# Tuning a minibinder against a bacterial thioesterase

The target was a bacterial thioesterase, possibly a single domain of it: MTEMQITYRGVVHPWHCDIMGHMNVVWYVSKFDEAAWQFAAMMGLDNSYFIKKHMGIAAVQQNITYKSEITAGSAVTVRSGVLEIKEKTVRIVHEMRNDSTGAVAAVMILTVVHFNTQKRKSCPLPADIRKRGNEFMVQYDGVER

The starting minibinder was: SLRDTIHDIMLAVLRFIQKRFPDKVLINLNVPLDLENTDEDEVVLIVYPIFIDPDGNEVHVIIRGSMDKDGKIKVKILAQ

This is the structural model for those sequences.
Amino acid sequence: MTEMQITYRGVVHPWHCDIMGHMNVVWYVSKFDEAAWQFAAMMGLDNSYFIKKHMGIAAVQQNITYKSEITAGSAVTVRSGVLEIKEKTVRIVHEMRNDSTGAVAAVMILTVVHFNTQKRKSCPLPADIRKRGNEFMVQYDGVER
Amino acid sequence: SLRDTIHDIMLAVLRFIQKRFPDKVLINLNVPLDLENTDEDEVVLIVYPIFIDPDGNEVHVIIRGSMDKDGKIKVKILAQ
């Protein structure tokens, strides 16, 4: 059983909050995006790979469930894992926790497609990237496989 | 890149949602991408937010966000 990887640590700043002191929903997305870049790099889907091989990834499905507010000054941790690897796609969970309360603040289920940027066409994940992705496989409660 | 474009459109939709639906609480956001509807001149996202209104009812909205080749983003409601 593989543990989820820490892919983001940060804080909620007052200027990212509404007048009620709650983090704006756009900043949930921004923090998830940082986590997604970090996790992709851990799998070998990093900028060097994209540039040298003329590859890319793109989100073909994103589902964000907003579970609770986070207030200014709270620390935030995102943890990530792989739910499913197909020939050309990877399905990933990102869990955002409010470290001040211990509560899950939001969950993002992300499916990315691997593609060749020169041909503008989806293509199979390389074997070494598939192997790294398999090392991050997790079971996550409330998400169907 | 397509990834960055999708991200930028998504942020624009969220800012639009906050202005258009200030009395509703966003509980879920679903963003499928149909690659067949994306071409070299325009990237299009159909975004499916779910809110809770002040009466406690779920409200489902369908929003189209797009970016043209010049980077101009447009957002509009398709269904409510």

All structures and outcomes here came from computation, so better and poorer refer to predictions, never to measured affinity.

## The paired strand and its neighboring helix

The first step put Leu26Phe, Leu29Phe and Asp39Tyr into the binder, and predicted affinity fell sharply. Binder Leu26 had rested against target Val25 and Tyr66, and binder Leu29 against target Ile64, while position 39 had no lasting contact. The variant could not be placed reliably, leaving the cause unclear.

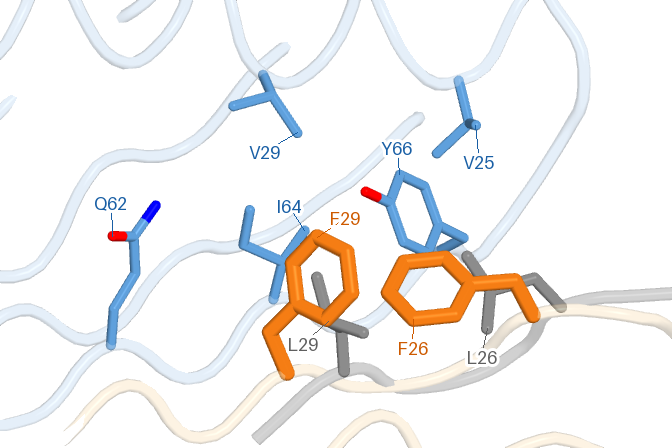
Leu29Phe and Leu26Phe near target Val25, Ile64 and Tyr66, with old side chains gray, new ones orange and target residues blue. Throughout, dashed lines are the polar contacts of just the one model drawn; the discussion ignores those that don't recur across predictions.

Arg3Lys, Met10Ser and Val31Glu made a much poorer predicted binder. Binder Arg3 had leaned on target Trp37 and Ile57, binder Met10 on target Val29 and Gln62, and binder Val31 had paired its backbone with target Gln62. Losing two nonpolar side chains may have hurt, but no dependable complex emerged to show how.

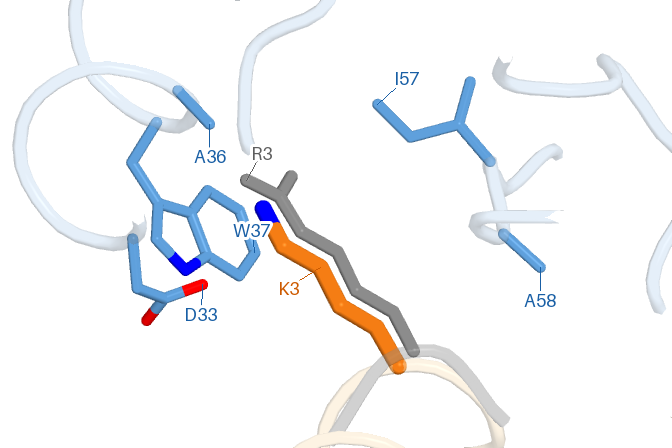
Arg3Lys, overlaid on the earlier pose, near target Trp37 and Ile57.

With Arg3Ile, Ile27Asn and Leu29Val, predicted affinity dropped steeply. The binder strand kept its backbone hydrogen bonds to target Ile64 and Tyr66, but the shorter valine stopped packing against target Ile64. Binder Ile3 missed target Ile57, and binder Met10 lost target Gln62. Backbone pairing apparently needed side-chain packing to support it.

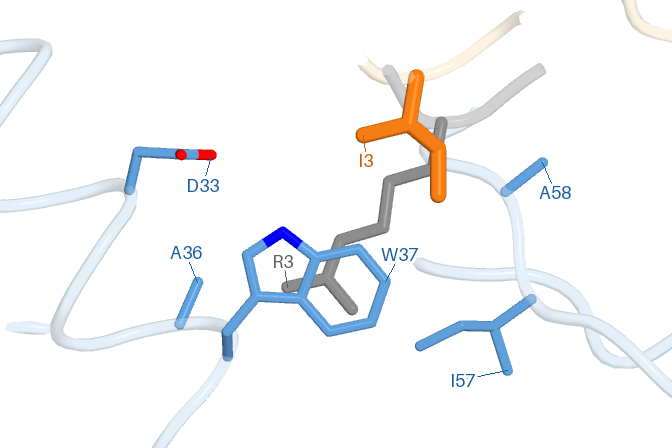
Arg3Ile beside target Trp37 and Ile57.

Ile6Tyr, Leu29Ile and Leu33Met lowered predicted affinity. Binder Ile29 preserved the leucine's contacts and binder Met33 added target Ala59 and Gln62, but the tyrosine found no steady partner. Binder Leu2, Met10 and Leu35 all lost packing, which may have outweighed the local gain.

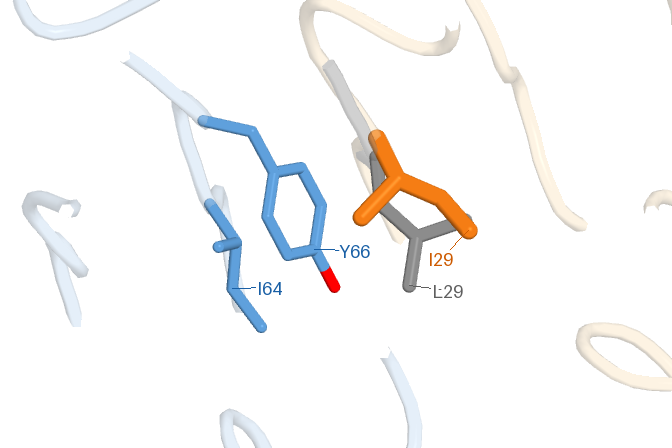
Leu29Ile next to target Ile64 and Tyr66.

Combining Arg3His, Leu11His and Val31Ile gave a poorer predicted binder. Binder His3 hydrogen-bonded to target Trp37 and the strand stayed paired, but position 11 moved from target Val29 to Val26, and binder Leu2, His7 and Leu35 lost contacts. A polar histidine may have suited those valines less well than leucine did.

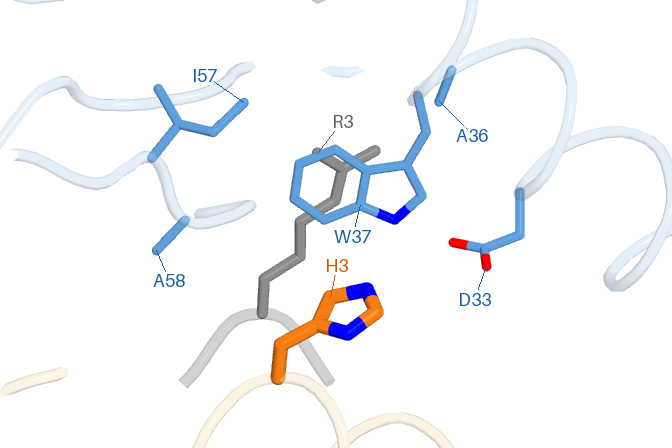
Arg3His near target Asp33 and Trp37.

## The helix face from target Asn24 to Trp37

Leu14Met alone raised predicted affinity, and this variant replaced the starting design as the parent sequence. The longer, flexible methionine reached target Val25 as well as Val26 and Val29, and binder His7 gained a hydrogen bond to target Asp33. These gains plausibly outweighed the packing lost between binder Met10 and target Gln62. Binder Gln18 also shifted its packing from target Val25 to Asn24.

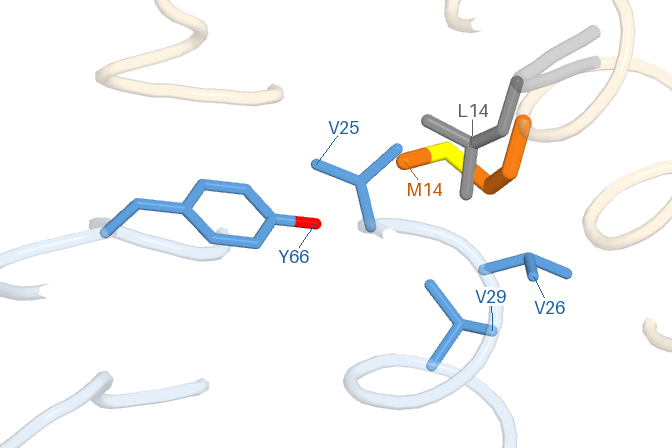
Leu14Met among target Val25, Val26 and Val29.

The next step combined Arg3His, His7Tyr and Leu33Phe, and predicted affinity rose. Binder His3 gave up target Ile57 but hydrogen-bonded to target Asp33 and Trp37. Binder Tyr7 traded the bond to target Asp33 for one to target Ser30 and lay against both, while binder Phe33 held onto target Val60. Rings bearing polar groups seemed to suit this partly polar stretch of target helix, although no mutation was tested separately here. All three were carried forward.

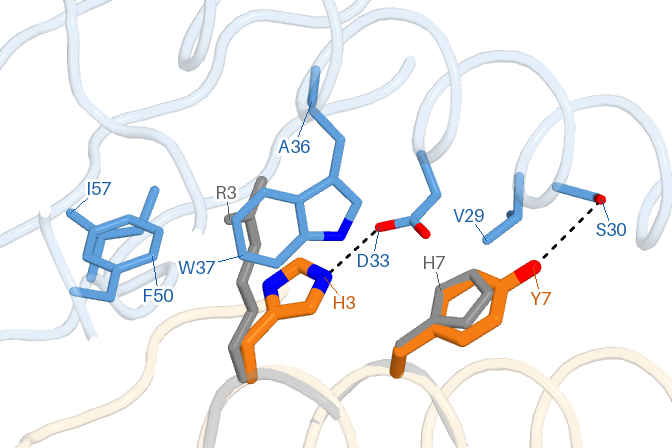
Arg3His and His7Tyr facing target Ser30, Asp33 and Trp37.

Met14Leu, Gln18Asn and Pro32Leu produced a better predicted binder, the new parent sequence. Binder Asn18 hydrogen-bonded to target Asn24, and binder Leu32 settled against target Gln61, which proline had only grazed. Restoring leucine at position 14 gave up target Val25, while binder Met10 regained target Gln62. Proline often fits strands poorly, so its removal may have helped, but the gain belonged to the combination.

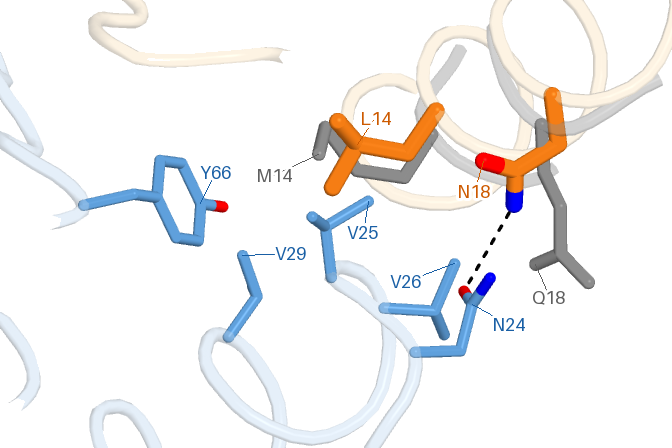
Met14Leu and Gln18Asn near target Asn24, Val25, Val26 and Val29.

Predicted affinity fell with His3Ile alone. Isoleucine touched target Trp37 and Ile57 but could not form the histidine's hydrogen bonds to target Asp33 and Trp37, and binder Leu2 lost target Phe115. In this background, those polar bonds appeared to be worth more than an added nonpolar contact.

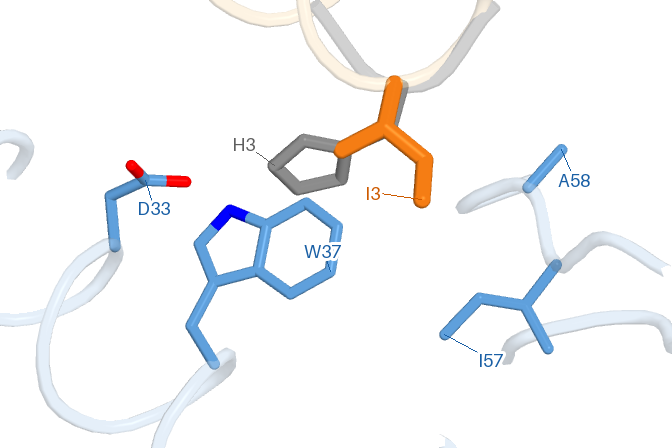
His3Ile beside target Asp33, Trp37 and Ile57.

## Packing across the helix and strand

Tyr7Ser, Val31Thr and Leu32Gln cut predicted affinity heavily. The small serine only brushed target Asp33, forfeiting the tyrosine's contacts with target Val29 and Ser30. Both mutated strand positions kept their partners, yet binder Met10, Leu11 and Leu29 lost packing, suggesting that the interface had loosened more widely.

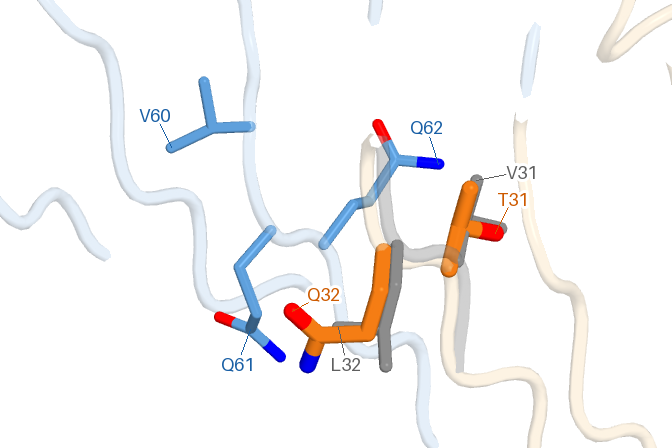
Val31Thr and Leu32Gln along target Val60, Gln61 and Gln62.

Leu26Gly, Leu29Phe and Glu58Asp yielded a far poorer predicted binder. Glycine left no side chain to cover target Val25 and Tyr66. The binder shifted, with its Phe29 occupying that patch and pairing with the backbone of target Tyr66 instead of Ile64. Position 58 stayed out of contact. The two leucines may therefore have helped keep the strands in register.

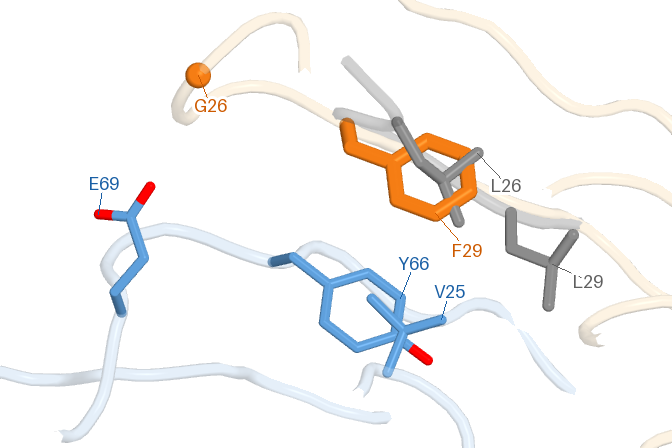
Leu29Phe and Leu26Gly near target Val25 and Tyr66, with the old binder overlaid on the new pose.

After His3Met, Tyr7Lys and Leu14Phe, predicted affinity was much lower. Binder Lys7 formed a salt bridge with target Asp33, and binder Phe14 added target Val25. However, the hydrogen bonds of binder His3 and Tyr7 disappeared, along with packing by binder Leu2, Met10 and Leu11. The new charge pair evidently did not compensate.

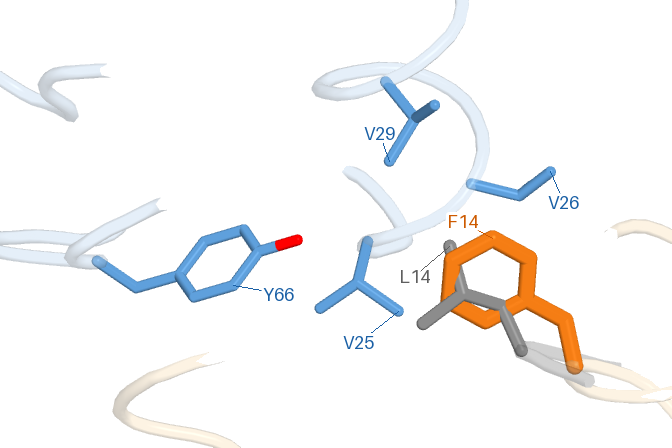
Leu14Phe among target Val25, Val26 and Val29.

## The strand's side chains and the interface rim

Arg15Tyr, Leu32Phe and Phe33Tyr left predicted affinity about the same. Binder Tyr15 met target Val26 more fully than arginine had, while positions 32 and 33 retained target Gln61 and Val60. The extra contact brought no clear benefit, and the parent sequence was kept.

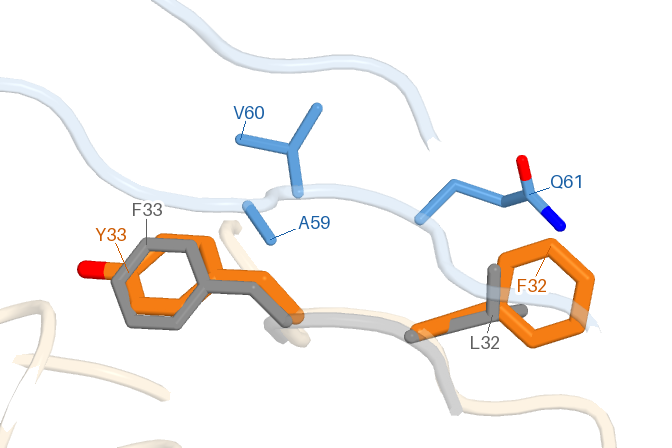
Phe33Tyr and Leu32Phe along target Ala59, Val60 and Gln61.

Glu58Arg made no appreciable difference to predicted affinity and was not adopted. Neither side chain engaged the target steadily, which probably explained why even a charge reversal was tolerated on the binder's third strand.

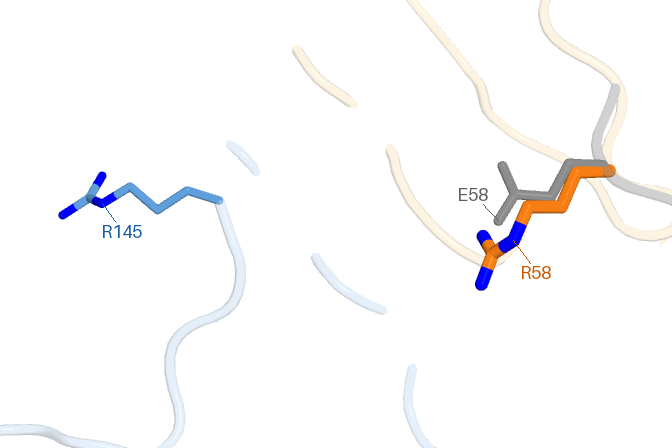
Glu58Arg shown with target Arg145.

With Leu32Val, predicted affinity held roughly level. Valine only skimmed target Val60 and Gln61, so the leucine's packing on target Gln61 seemed dispensable. Leucine nonetheless remained in the parent sequence.

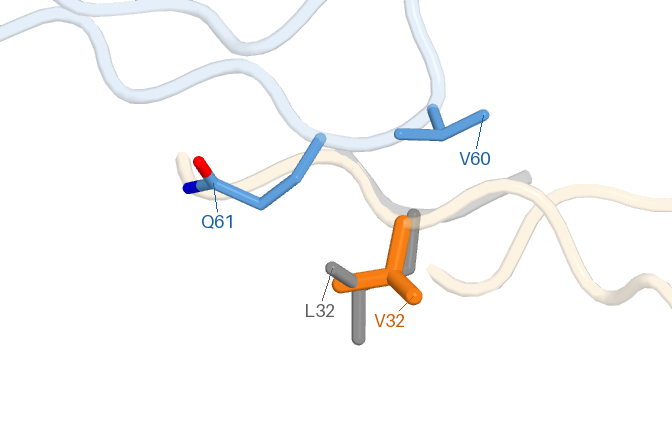
Leu32Val beside target Val60 and Gln61.

Leu26Phe, Asn28Asp and Leu32Ile made a poorer predicted binder. Phenylalanine kept target Val25 and Tyr66, and isoleucine made only light contact, much like the tolerated valine. Binder Asp28 still bonded to target Asn63 and Thr65 but lost the backbone of target Ile64. Aspartate lacks the amide hydrogen-bond donor of asparagine, a plausible cause that this step did not isolate.

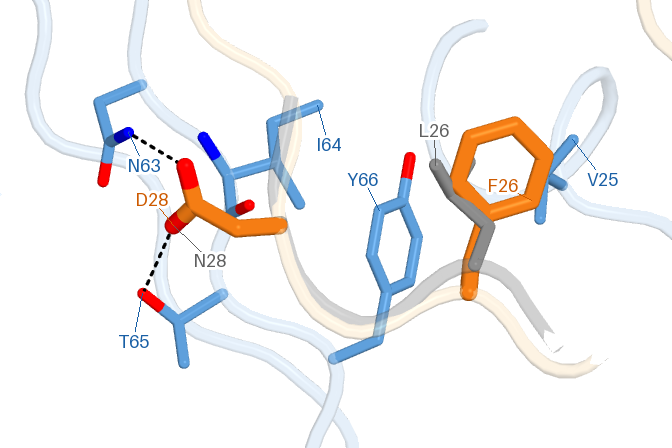
Asn28Asp and Leu26Phe near target Val25 and Asn63 through Tyr66.

## Around target Val29 and Asp33

Predicted affinity declined with His3Leu, Tyr7Arg and Leu11Ile. Binder Leu3 spread over target Trp37, Ile57 and Ala58, binder Arg7 formed a salt bridge with target Asp33, and position 11 slid from target Val29 to Val26. As with lysine, a positive charge at position 7 alongside a nonpolar residue at position 3 seemed a poor exchange for the two hydrogen-bonding rings.

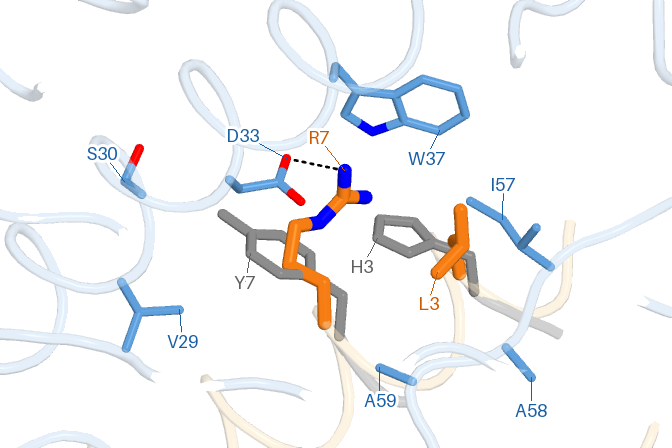
His3Leu and Tyr7Arg facing target Ser30, Asp33 and Trp37.

Met10Thr, Leu14His and Leu26Glu caused a large fall in predicted affinity. Threonine scarcely reached target Gln62, histidine exchanged target Val26 for Val25, and glutamate stayed against target Val25 and Tyr66. Polar and charged groups must shed water to sit on such nonpolar surfaces, so the surviving contacts were probably less favorable.

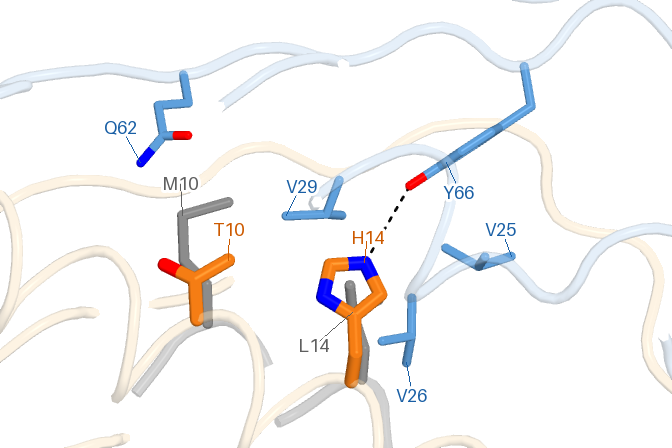
Leu14His and Met10Thr near target Val25, Val26, Val29 and Gln62.

Tyr7Trp, Leu29Tyr and Glu58Ser gave a much poorer predicted binder. Tryptophan touched target Val29, Phe32, Asp33, Gln62 and Met108 but lacked the hydrogen bond to target Ser30. Binder Tyr29 kept its contacts with target Ile64, and position 58 remained uninvolved. The missing bond or crowding by larger rings could have mattered, but the contacts did not settle it.

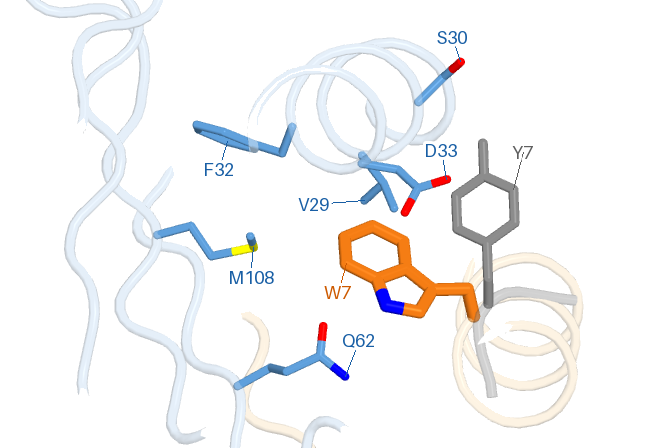
Tyr7Trp among target Val29, Ser30, Phe32, Asp33, Gln62 and Met108.

## The interface as a whole

The best design carried Arg3His, His7Tyr, Gln18Asn, Pro32Leu and Leu33Phe, and was a far better predicted binder than the start, with a confidently modelled interface: SLHDTIYDIMLAVLRFINKRFPDKVLINLNVLFDLENTDEDEVVLIVYPIFIDPDGNEVHVIIRGSMDKDGKIKVKILAQ

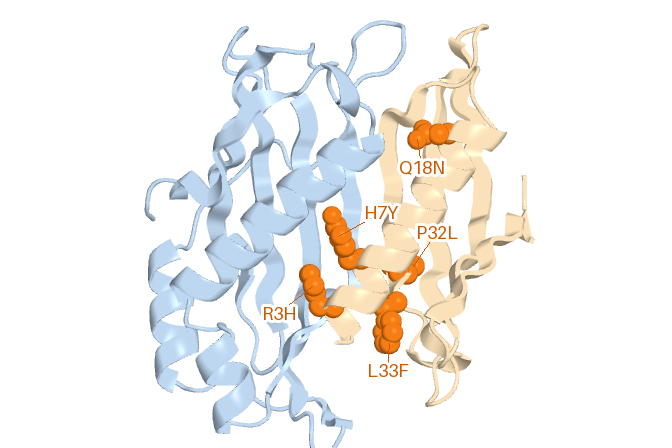
The final complex, with the target pale blue, the binder pale orange and side chains that differ from the start as orange spheres.

The predictions favored a binder strand whose backbone at positions 27, 29, 31 and 33 paired with target Tyr66, Ile64, Gln62 and Val60. Binder Leu26 and Leu29 supplied nonpolar packing, and binder Asn28 and Asn30 added side-chain hydrogen bonds.

On the binder helix, they favored His3 against target Asp33 and Trp37, Tyr7 against target Ser30, and Asn18 against target Asn24. Between these, binder Met10, Leu11 and Leu14 provided nonpolar cover for target Val26, Val29 and Gln62. Single mutations supported histidine over isoleucine at position 3 and, in the starting background, methionine over leucine at position 14. Binder positions 32 and 58 tolerated the single changes tried.

The warnings came mostly from combined mutations and were less certain for any one residue. The predictions disfavored variants that replaced binder His3, Tyr7 or Leu29, put polar side chains at binder positions 10, 11, 14, 26 or 31, or removed the amide of binder Asn28. Neither a salt bridge to target Asp33 nor a larger ring with more neighbors was enough to ensure higher predicted affinity.